The target is a response regulatory domain-containing protein from Burkholderia sp. Leaf177. The site is a largely helical surface, with a neighbouring strand and loop, that mixes hydrophobic and charged side chains.

Target sequence: MCYSLEIGLIVQLCRSCTAARLRTLIPVFEKMSKRLPHDDQTEFSVWNKKRSVQPGIQRKVLVAHTDRSIGESIVLMLGLRGNSSMYAPDLESLHLQLDFWDPAVVFIDTRLEDKTDYAFMLAMKSDPLHSARLWIAMSDIAKEESAETLRNMGFDGLCRRPCPVWKLYEILNEFYLPITRQHDPDQDK

The binder is a 121-residue nanobody, numbered sequentially along its chain, and it starts as: QVQLQESGGGLVQPGGSLRLSCAASGRLSGVIAMSWFRQAPGKEREFVAVAIVKYGSTFYADSVQGRFTVSRDDAKNTVYLQMNSLKPEDTAVYYCAIAIRTYSGRPDYYWGQGTQVTVSA

Folding the sequences together gives this model.
Amino acid sequence: MCYSLEIGLIVQLCRSCTAARLRTLIPVFEKMSKRLPHDDQTEFSVWNKKRSVQPGIQRKVLVAHTDRSIGESIVLMLGLRGNSSMYAPDLESLHLQLDFWDPAVVFIDTRLEDKTDYAFMLAMKSDPLHSARLWIAMSDIAKEESAETLRNMGFDGLCRRPCPVWKLYEILNEFYLPITRQHDPDQDK
Amino acid sequence: QVQLQESGGGLVQPGGSLRLSCAASGRLSGVIAMSWFRQAPGKEREFVAVAIVKYGSTFYADSVQGRFTVSRDDAKNTVYLQMNSLKPEDTAVYYCAIAIRTYSGRPDYYWGQGTQVTVSA
């Protein structure tokens, strides 16, 4: 019932389809039903449009998540799409992986932070490398995790949990491939 | 106060092997990683390998993957770097570094003085 909030007619158009066809059509229906503008709990938003430094650079993506099964599953699925991905189970591991691996994109489960101060993200906000990295919160719907709060703490966007992997693909595609098919590797510099 | 002493560097022919050691002493409460970096003449210091204490994970730079192995001896507070199939490109000063936990979550890093590795015919 992905589109029950929209108009039931759109969701019912493919009730005779197989499960495989429904999976193919879900992204299309979501684009057609993105007329849920009065829902102040946006599932996905990127407010700082950062981009990869250079085409052809290895796509290093760090996934920090409290649930190991979910985090490792995301890493596996991103890897199947050509991303070099690592899982971080806590902020300690995340700090180390930032230093030695230097990922360009970081998806962070907000449950790893102390939401009273967001000390980790505030430290990252002051890091000279912050502007070169894309920081995406995998967040809940709560006042301490509002888009305004996350923006103020140094995040570039959010995806509300549970974060479907296809949304993470969209974020990565915009960061690495601006709008359409990527041109020659040296086009941007 | 933390002190790190690297040893085991030297001159070796291409294809040869060396084993570097780094002994840590002083206040070592809260070590979370022990690592190796290197700096070749005219280049920036670069990551080589890390042993993360929690979970026992190891990671390597792409240029050394499959040739170098990092390991730890916790009883001796020592990290090792076994370097096999050495190439002239591996010529550098090799630095040991340890990461120590802080209450803010960002680790403090402590560095050794370095040991020279030279790979030439």

At the outset, its CDR1 loop sits on the target's Glu92 and Leu96, CDR2 reaches from Met86 to Phe100, and CDR3 gathers around His95. Every structure and outcome here is computed, with nothing measured in a laboratory. Each candidate is built from and compared with the working design, meaning the best so far.

Combining I32L and Y55G weakens predicted binding to the target. The binder's Ile32, in CDR1, rests against the target's Glu92 and Leu96, while Tyr55, in CDR2, lies on the target's Pro89. Leucine branches differently and glycine removes the ring, but the candidate cannot be placed reliably, so which matters is unclear.

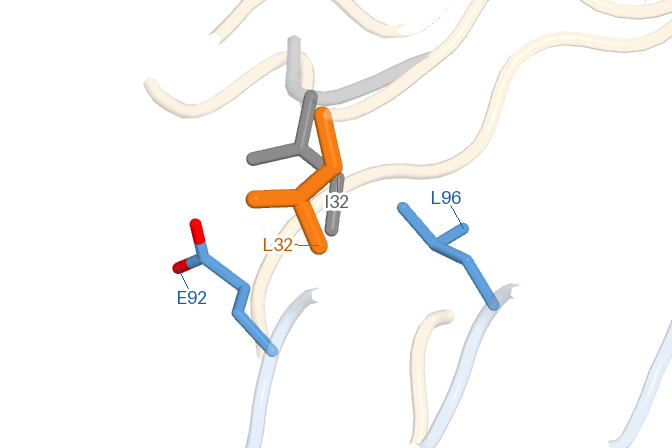
I32L is overlaid on the earlier pose beside Glu92 and Leu96, with the old side chain gray, the new one orange and target residues blue. These views use one predicted model apiece and draw its polar contacts as dashes; only those that persist from model to model count as bonds in the text.

In this model, I32T, Y55M and R101G together appear to leave the binder worse at binding the target. Threonine makes a packing position more polar, methionine replaces the ring on the target's Pro89, and glycine cannot keep CDR3's salt bridge to the target's Glu92. Any of these could contribute, and no dependable pose emerges.

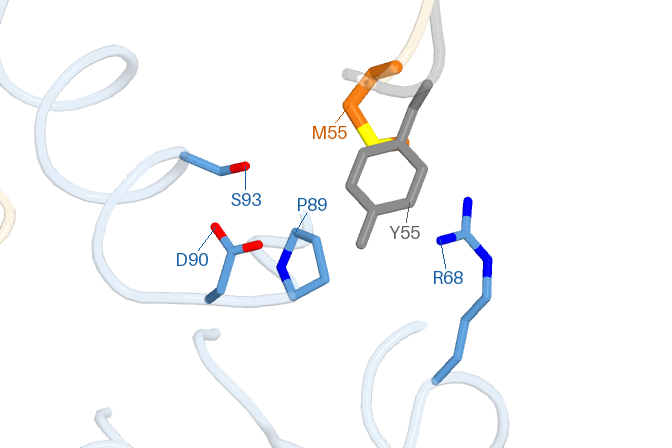
Y55M is overlaid on the earlier pose near the target's Arg68, Pro89, Asp90 and Ser93.

If we introduce F59V, A99V and R106S, the prediction is much looser binding. In CDR2, valine offers less surface than Phe59 lays on the target's Met86. In CDR3, Ala99 only grazes the target's Leu96, while Arg106 leans on the target's His95 and pairs with its Asp127, a salt bridge serine cannot make. The new contacts are too uncertain to read.

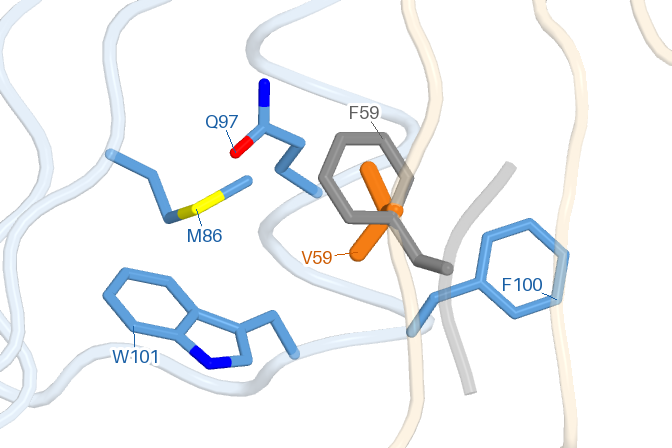
F59V is shown with the target's Met86, Gln97, Phe100 and Trp101.

With P107A and Y109F, the modelled grip is far looser than before. In CDR3, Pro107 sits against the target's His95, and Tyr109 hydrogen-bonds to the target's Asp99. Losing proline's rigidity or tyrosine's hydroxyl may explain why the candidate finds no convincing position.

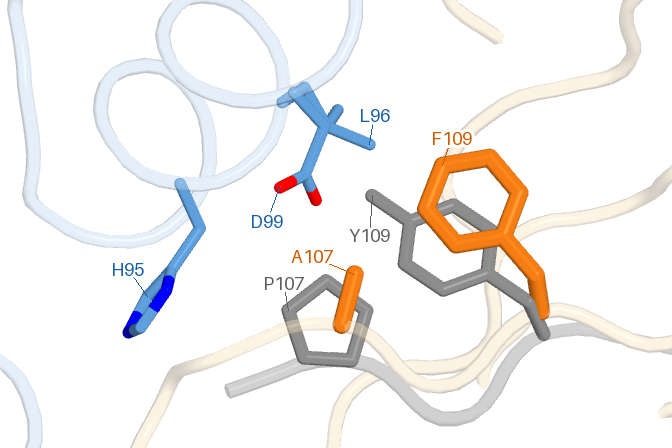
P107A and Y109F are overlaid on the earlier pose by the target's His95, Leu96 and Asp99.

Predicted binding with R101K and G105D worsens. Lysine keeps the charge that pairs with the target's Glu92, but lacks arginine's broad hydrogen-bonding tip. The binder's Gly105 bonds through its backbone to the target's His95, and aspartate adds charge and restricts the loop there. Without a trustworthy pose, both explanations are tentative.

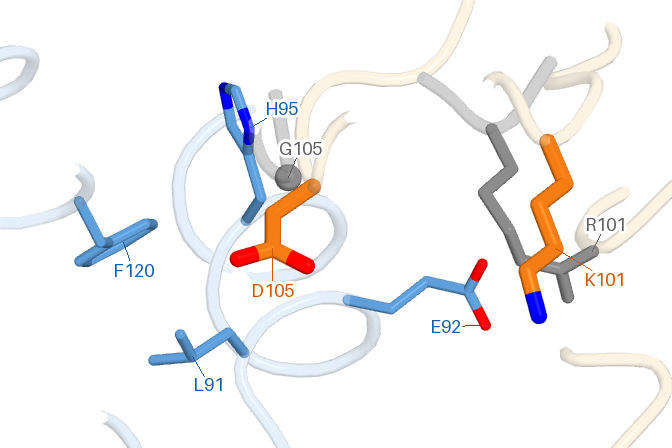
G105D and R101K appear with the target's Leu91, Glu92, His95 and Phe120.

With I32L, R101K and P107Y, computed affinity will probably decrease sharply. The binder's small proline ring against the target's His95 becomes a bulky aromatic, and the candidate's placement is unresolved. Crowding is plausible, but both accompanying mutations also appeared in poorer candidates. The starting sequence remains the working design.

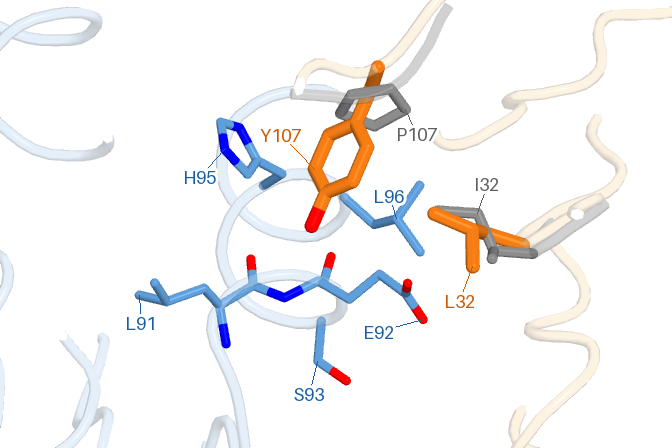
P107Y and I32L are overlaid on the earlier pose near the target's Glu92, His95 and Leu96.

Combining A33G, Y55G and F59Y greatly strengthens predicted binding. The binder's Tyr59 keeps phenylalanine's contact with the target's Met86, and adds packing on its Tyr87 and a hydrogen bond to that residue's backbone. Gly55 trades packing on the target's Pro89 for a backbone hydrogen bond to its Arg68, while Gly33 in CDR1 nearly lets go of the target's Leu96. Elsewhere, the binder's Phe47 moves from the target's Phe100 to Met86 and Trp101, and the salt bridge to its Asp127 disappears.

All three mutations enter the working design. Tyrosine seems suited to an exposed strand, offering both a ring and a hydroxyl, but no mutation is isolated. Notice that Y55G also belonged to a poorer candidate: an outcome applies to the whole combination.

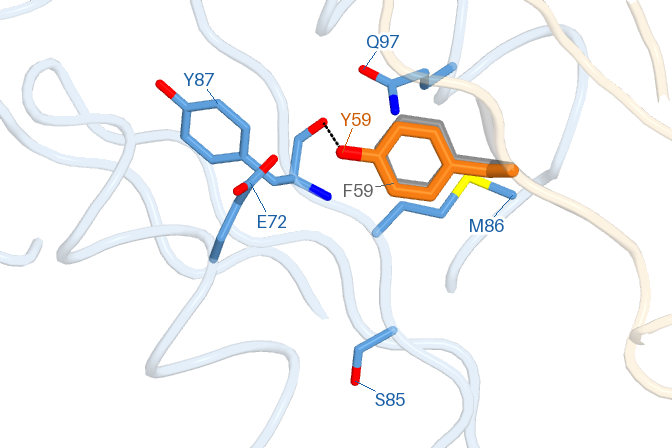
F59Y is shown with the target's Ser85, Met86 and Tyr87, with the two binders superimposed.

In this model, I52R with Y59H appears to leave the binder far worse at binding. Arginine puts a long, charged chain where CDR2's Ile52 meets the target's Gln97, and histidine may be too short to reach the target's Tyr87 backbone. No reliable pose is available to check either idea.

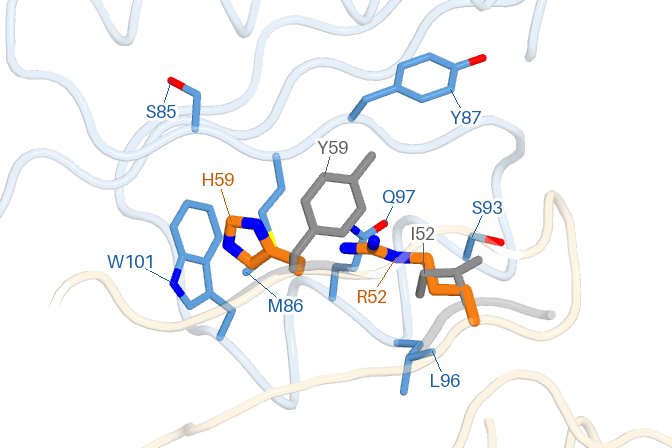
I52R and Y59H are overlaid on the earlier pose among the target's Met86, Tyr87, Leu96 and Gln97.

If we introduce K54T and Y109F, we can expect much looser binding. CDR2's Lys54 forms a salt bridge with the target's Asp90, and Tyr109 hydrogen-bonds to the target's Asp99. The candidate docks differently, with Thr54 on the target's Ser69 and Phe109 on its Leu76, suggesting that one or both polar contacts help set the orientation.

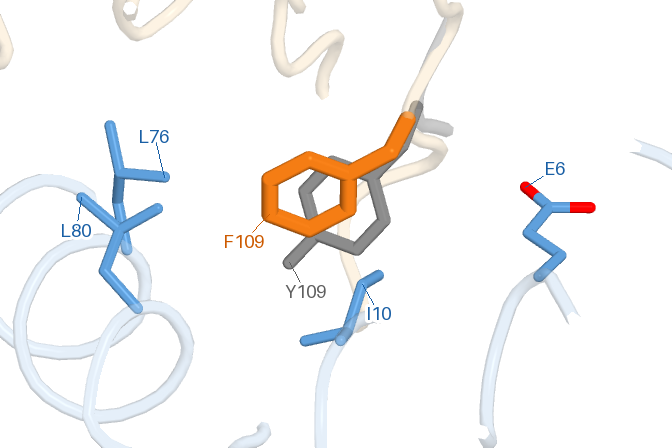
Y109F is shown near the target's Glu6, Ile10, Leu76 and Leu80, with the two binders superimposed.

With Y59K and G105N, the modelled grip is tighter than before. The binder's Lys59 gives up the target's Tyr87, lies along Ser84, Met86 and Trp101, and hydrogen-bonds to the backbone of Ser85. Lysine, like tyrosine, has a hydrophobic body and a polar tip, which may explain why either can serve here. Asn105 keeps the backbone bond to the target's His95 and adds packing against its Leu91 and Phe120. Although some hydrogen bonds elsewhere are lost, the pair is carried into the working design.

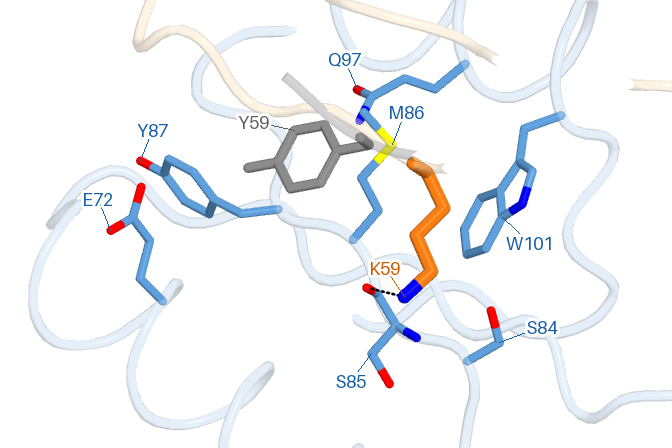
Y59K appears with the target's Ser84, Ser85, Met86, Tyr87 and Trp101.

Predicted binding with S57T and K59F worsens greatly. CDR2's Ser57 rests on the target's Met86, whereas threonine only brushes its Arg68 and Pro89. Phe59 meets the target's Met86 and Gln97, but the bond to the strand's backbone is gone and the pose shifts. The salt bridge to the target's Asp127 returns, evidently without compensating.

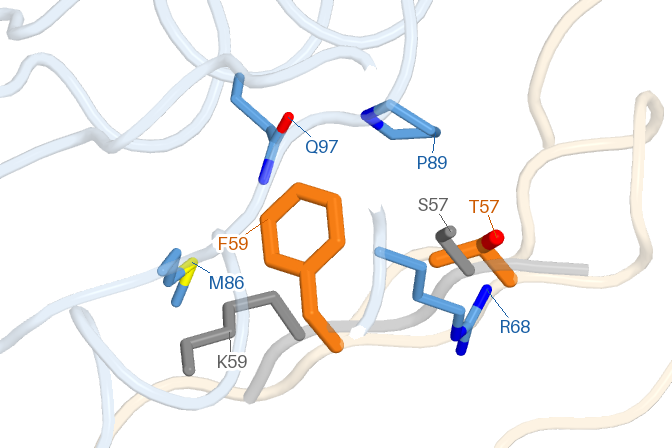
K59F and S57T are shown by the target's Arg68, Met86, Pro89 and Gln97, with the two binders superimposed.

In this model, A99L with N105Y appears to make the binder much poorer at binding. In the working design, Ala99 fits against the target's Leu96 and Phe100, and Asn105 against the target's Leu91 and Phe120. Both replacements are larger and may overfill these spaces, though the pose is too uncertain to show it.

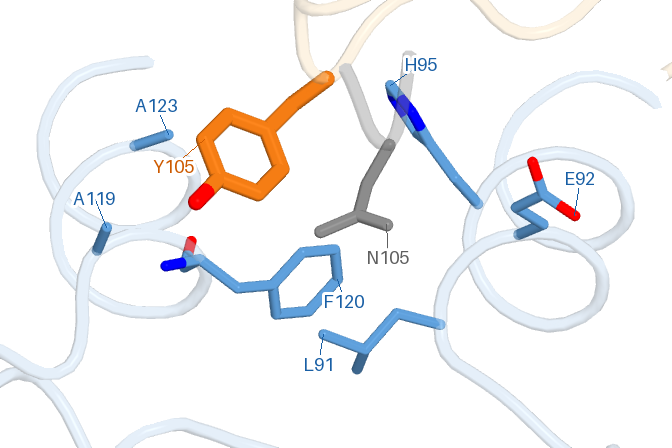
N105Y is shown among the target's Leu91, His95, Ala119, Phe120 and Ala123.

If we introduce R101S, N105D and R106A, the prediction is far looser binding. The binder's Asp105 and Ala106 keep their predecessors' contacts, while Ser101 replaces the salt bridge to the target's Glu92 with a hydrogen bond. CDR2 also loses its bond to the target's Arg68. Each mutation makes CDR3 more negative, which probably suits this acidic helix poorly, despite new bonds from the binder's Thr102 to Glu92.

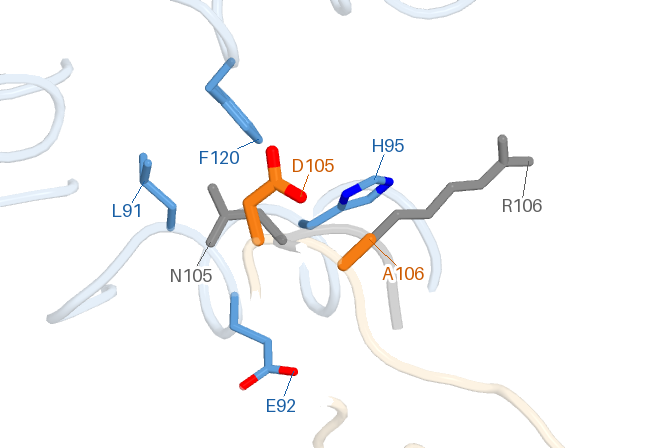
N105D and R106A appear beside the target's Leu91, Glu92, His95 and Phe120.

With G55Q and N105Q, the modelled grip is much looser than before. The binder's Gln55 loses the bond to the target's Arg68, but touches its Pro89 and bonds to its Ser93 and Tyr87 backbone. Gln105 retains the target's His95 and Phe120 but leaves Leu91, and the binder's Ile52 and Tyr109 each lose some packing. These mixed changes do not readily explain so large a drop.

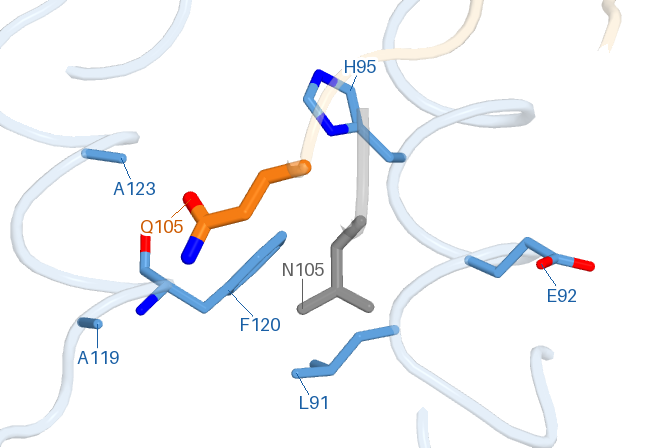
N105Q is shown with the target's Leu91, His95, Ala119, Phe120 and Ala123.

With M34I, R101N and Y109F, computed affinity will probably fall steeply. CDR1's Met34 only skims the target's Phe100, and neither Ile34 nor Asn101 keeps a consistent contact, so the salt bridge to the target's Glu92 is lost. In an altered pose, Phe109 still lies against the target's Asp99 and Phe100 but lacks the hydrogen bond. The missing polar contacts are plausible causes.

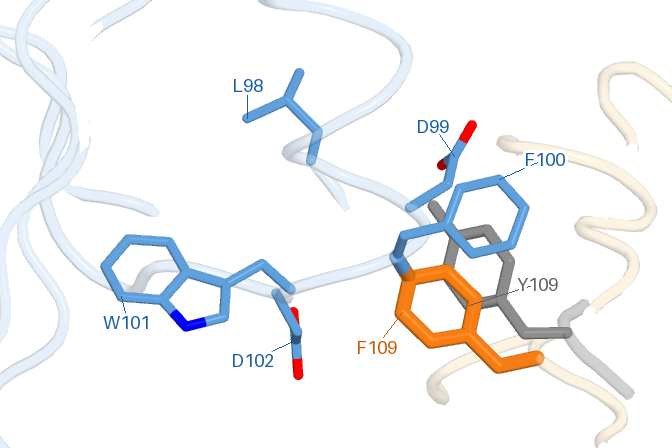
Y109F is shown by the target's Asp99, Phe100 and Trp101, with the two binders superimposed.

The best design overall carries A33G, Y55G, F59K and G105N relative to the start. It is predicted to bind far better, with a confidently modelled interface.

Its sequence is: QVQLQESGGGLVQPGGSLRLSCAASGRLSGVIGMSWFRQAPGKEREFVAVAIVKGGSTKYADSVQGRFTVSRDDAKNTVYLQMNSLKPEDTAVYYCAIAIRTYSNRPDYYWGQGTQVTVSA

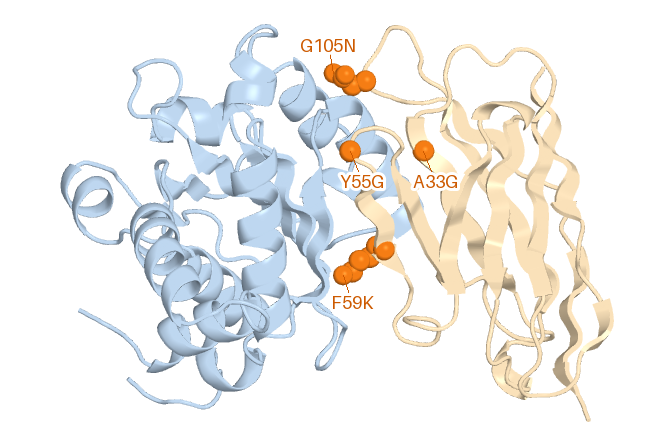
The whole final complex shows the target in pale blue and the binder in pale orange, with side chains that differ from the start as orange spheres.

The predictions favor a binder that covers the target's hydrophobic Met86, Leu96, Phe100 and Trp101. Here that cover comes largely from the aromatic framework residues Phe37 and Phe47 and the aliphatic Ile32, Val50, Ile52, Ala99 and Pro107. Around it, the target's acids want partners: the binder's positive Lys54 for Asp90, its Arg101 for Glu92, and its Tyr109 hydroxyl for Asp99.

They also favor glycine at binder position 55, a side chain at 59 that both packs and reaches the target strand's backbone with a hydrogen bond, and a modest, neutral one such as asparagine at 105. They discourage extra bulk at 99, 105 and 107, a more negative CDR3, and removing the partners of the target's acids. Because every mutation came with others, each of these preferences is an inference from combinations.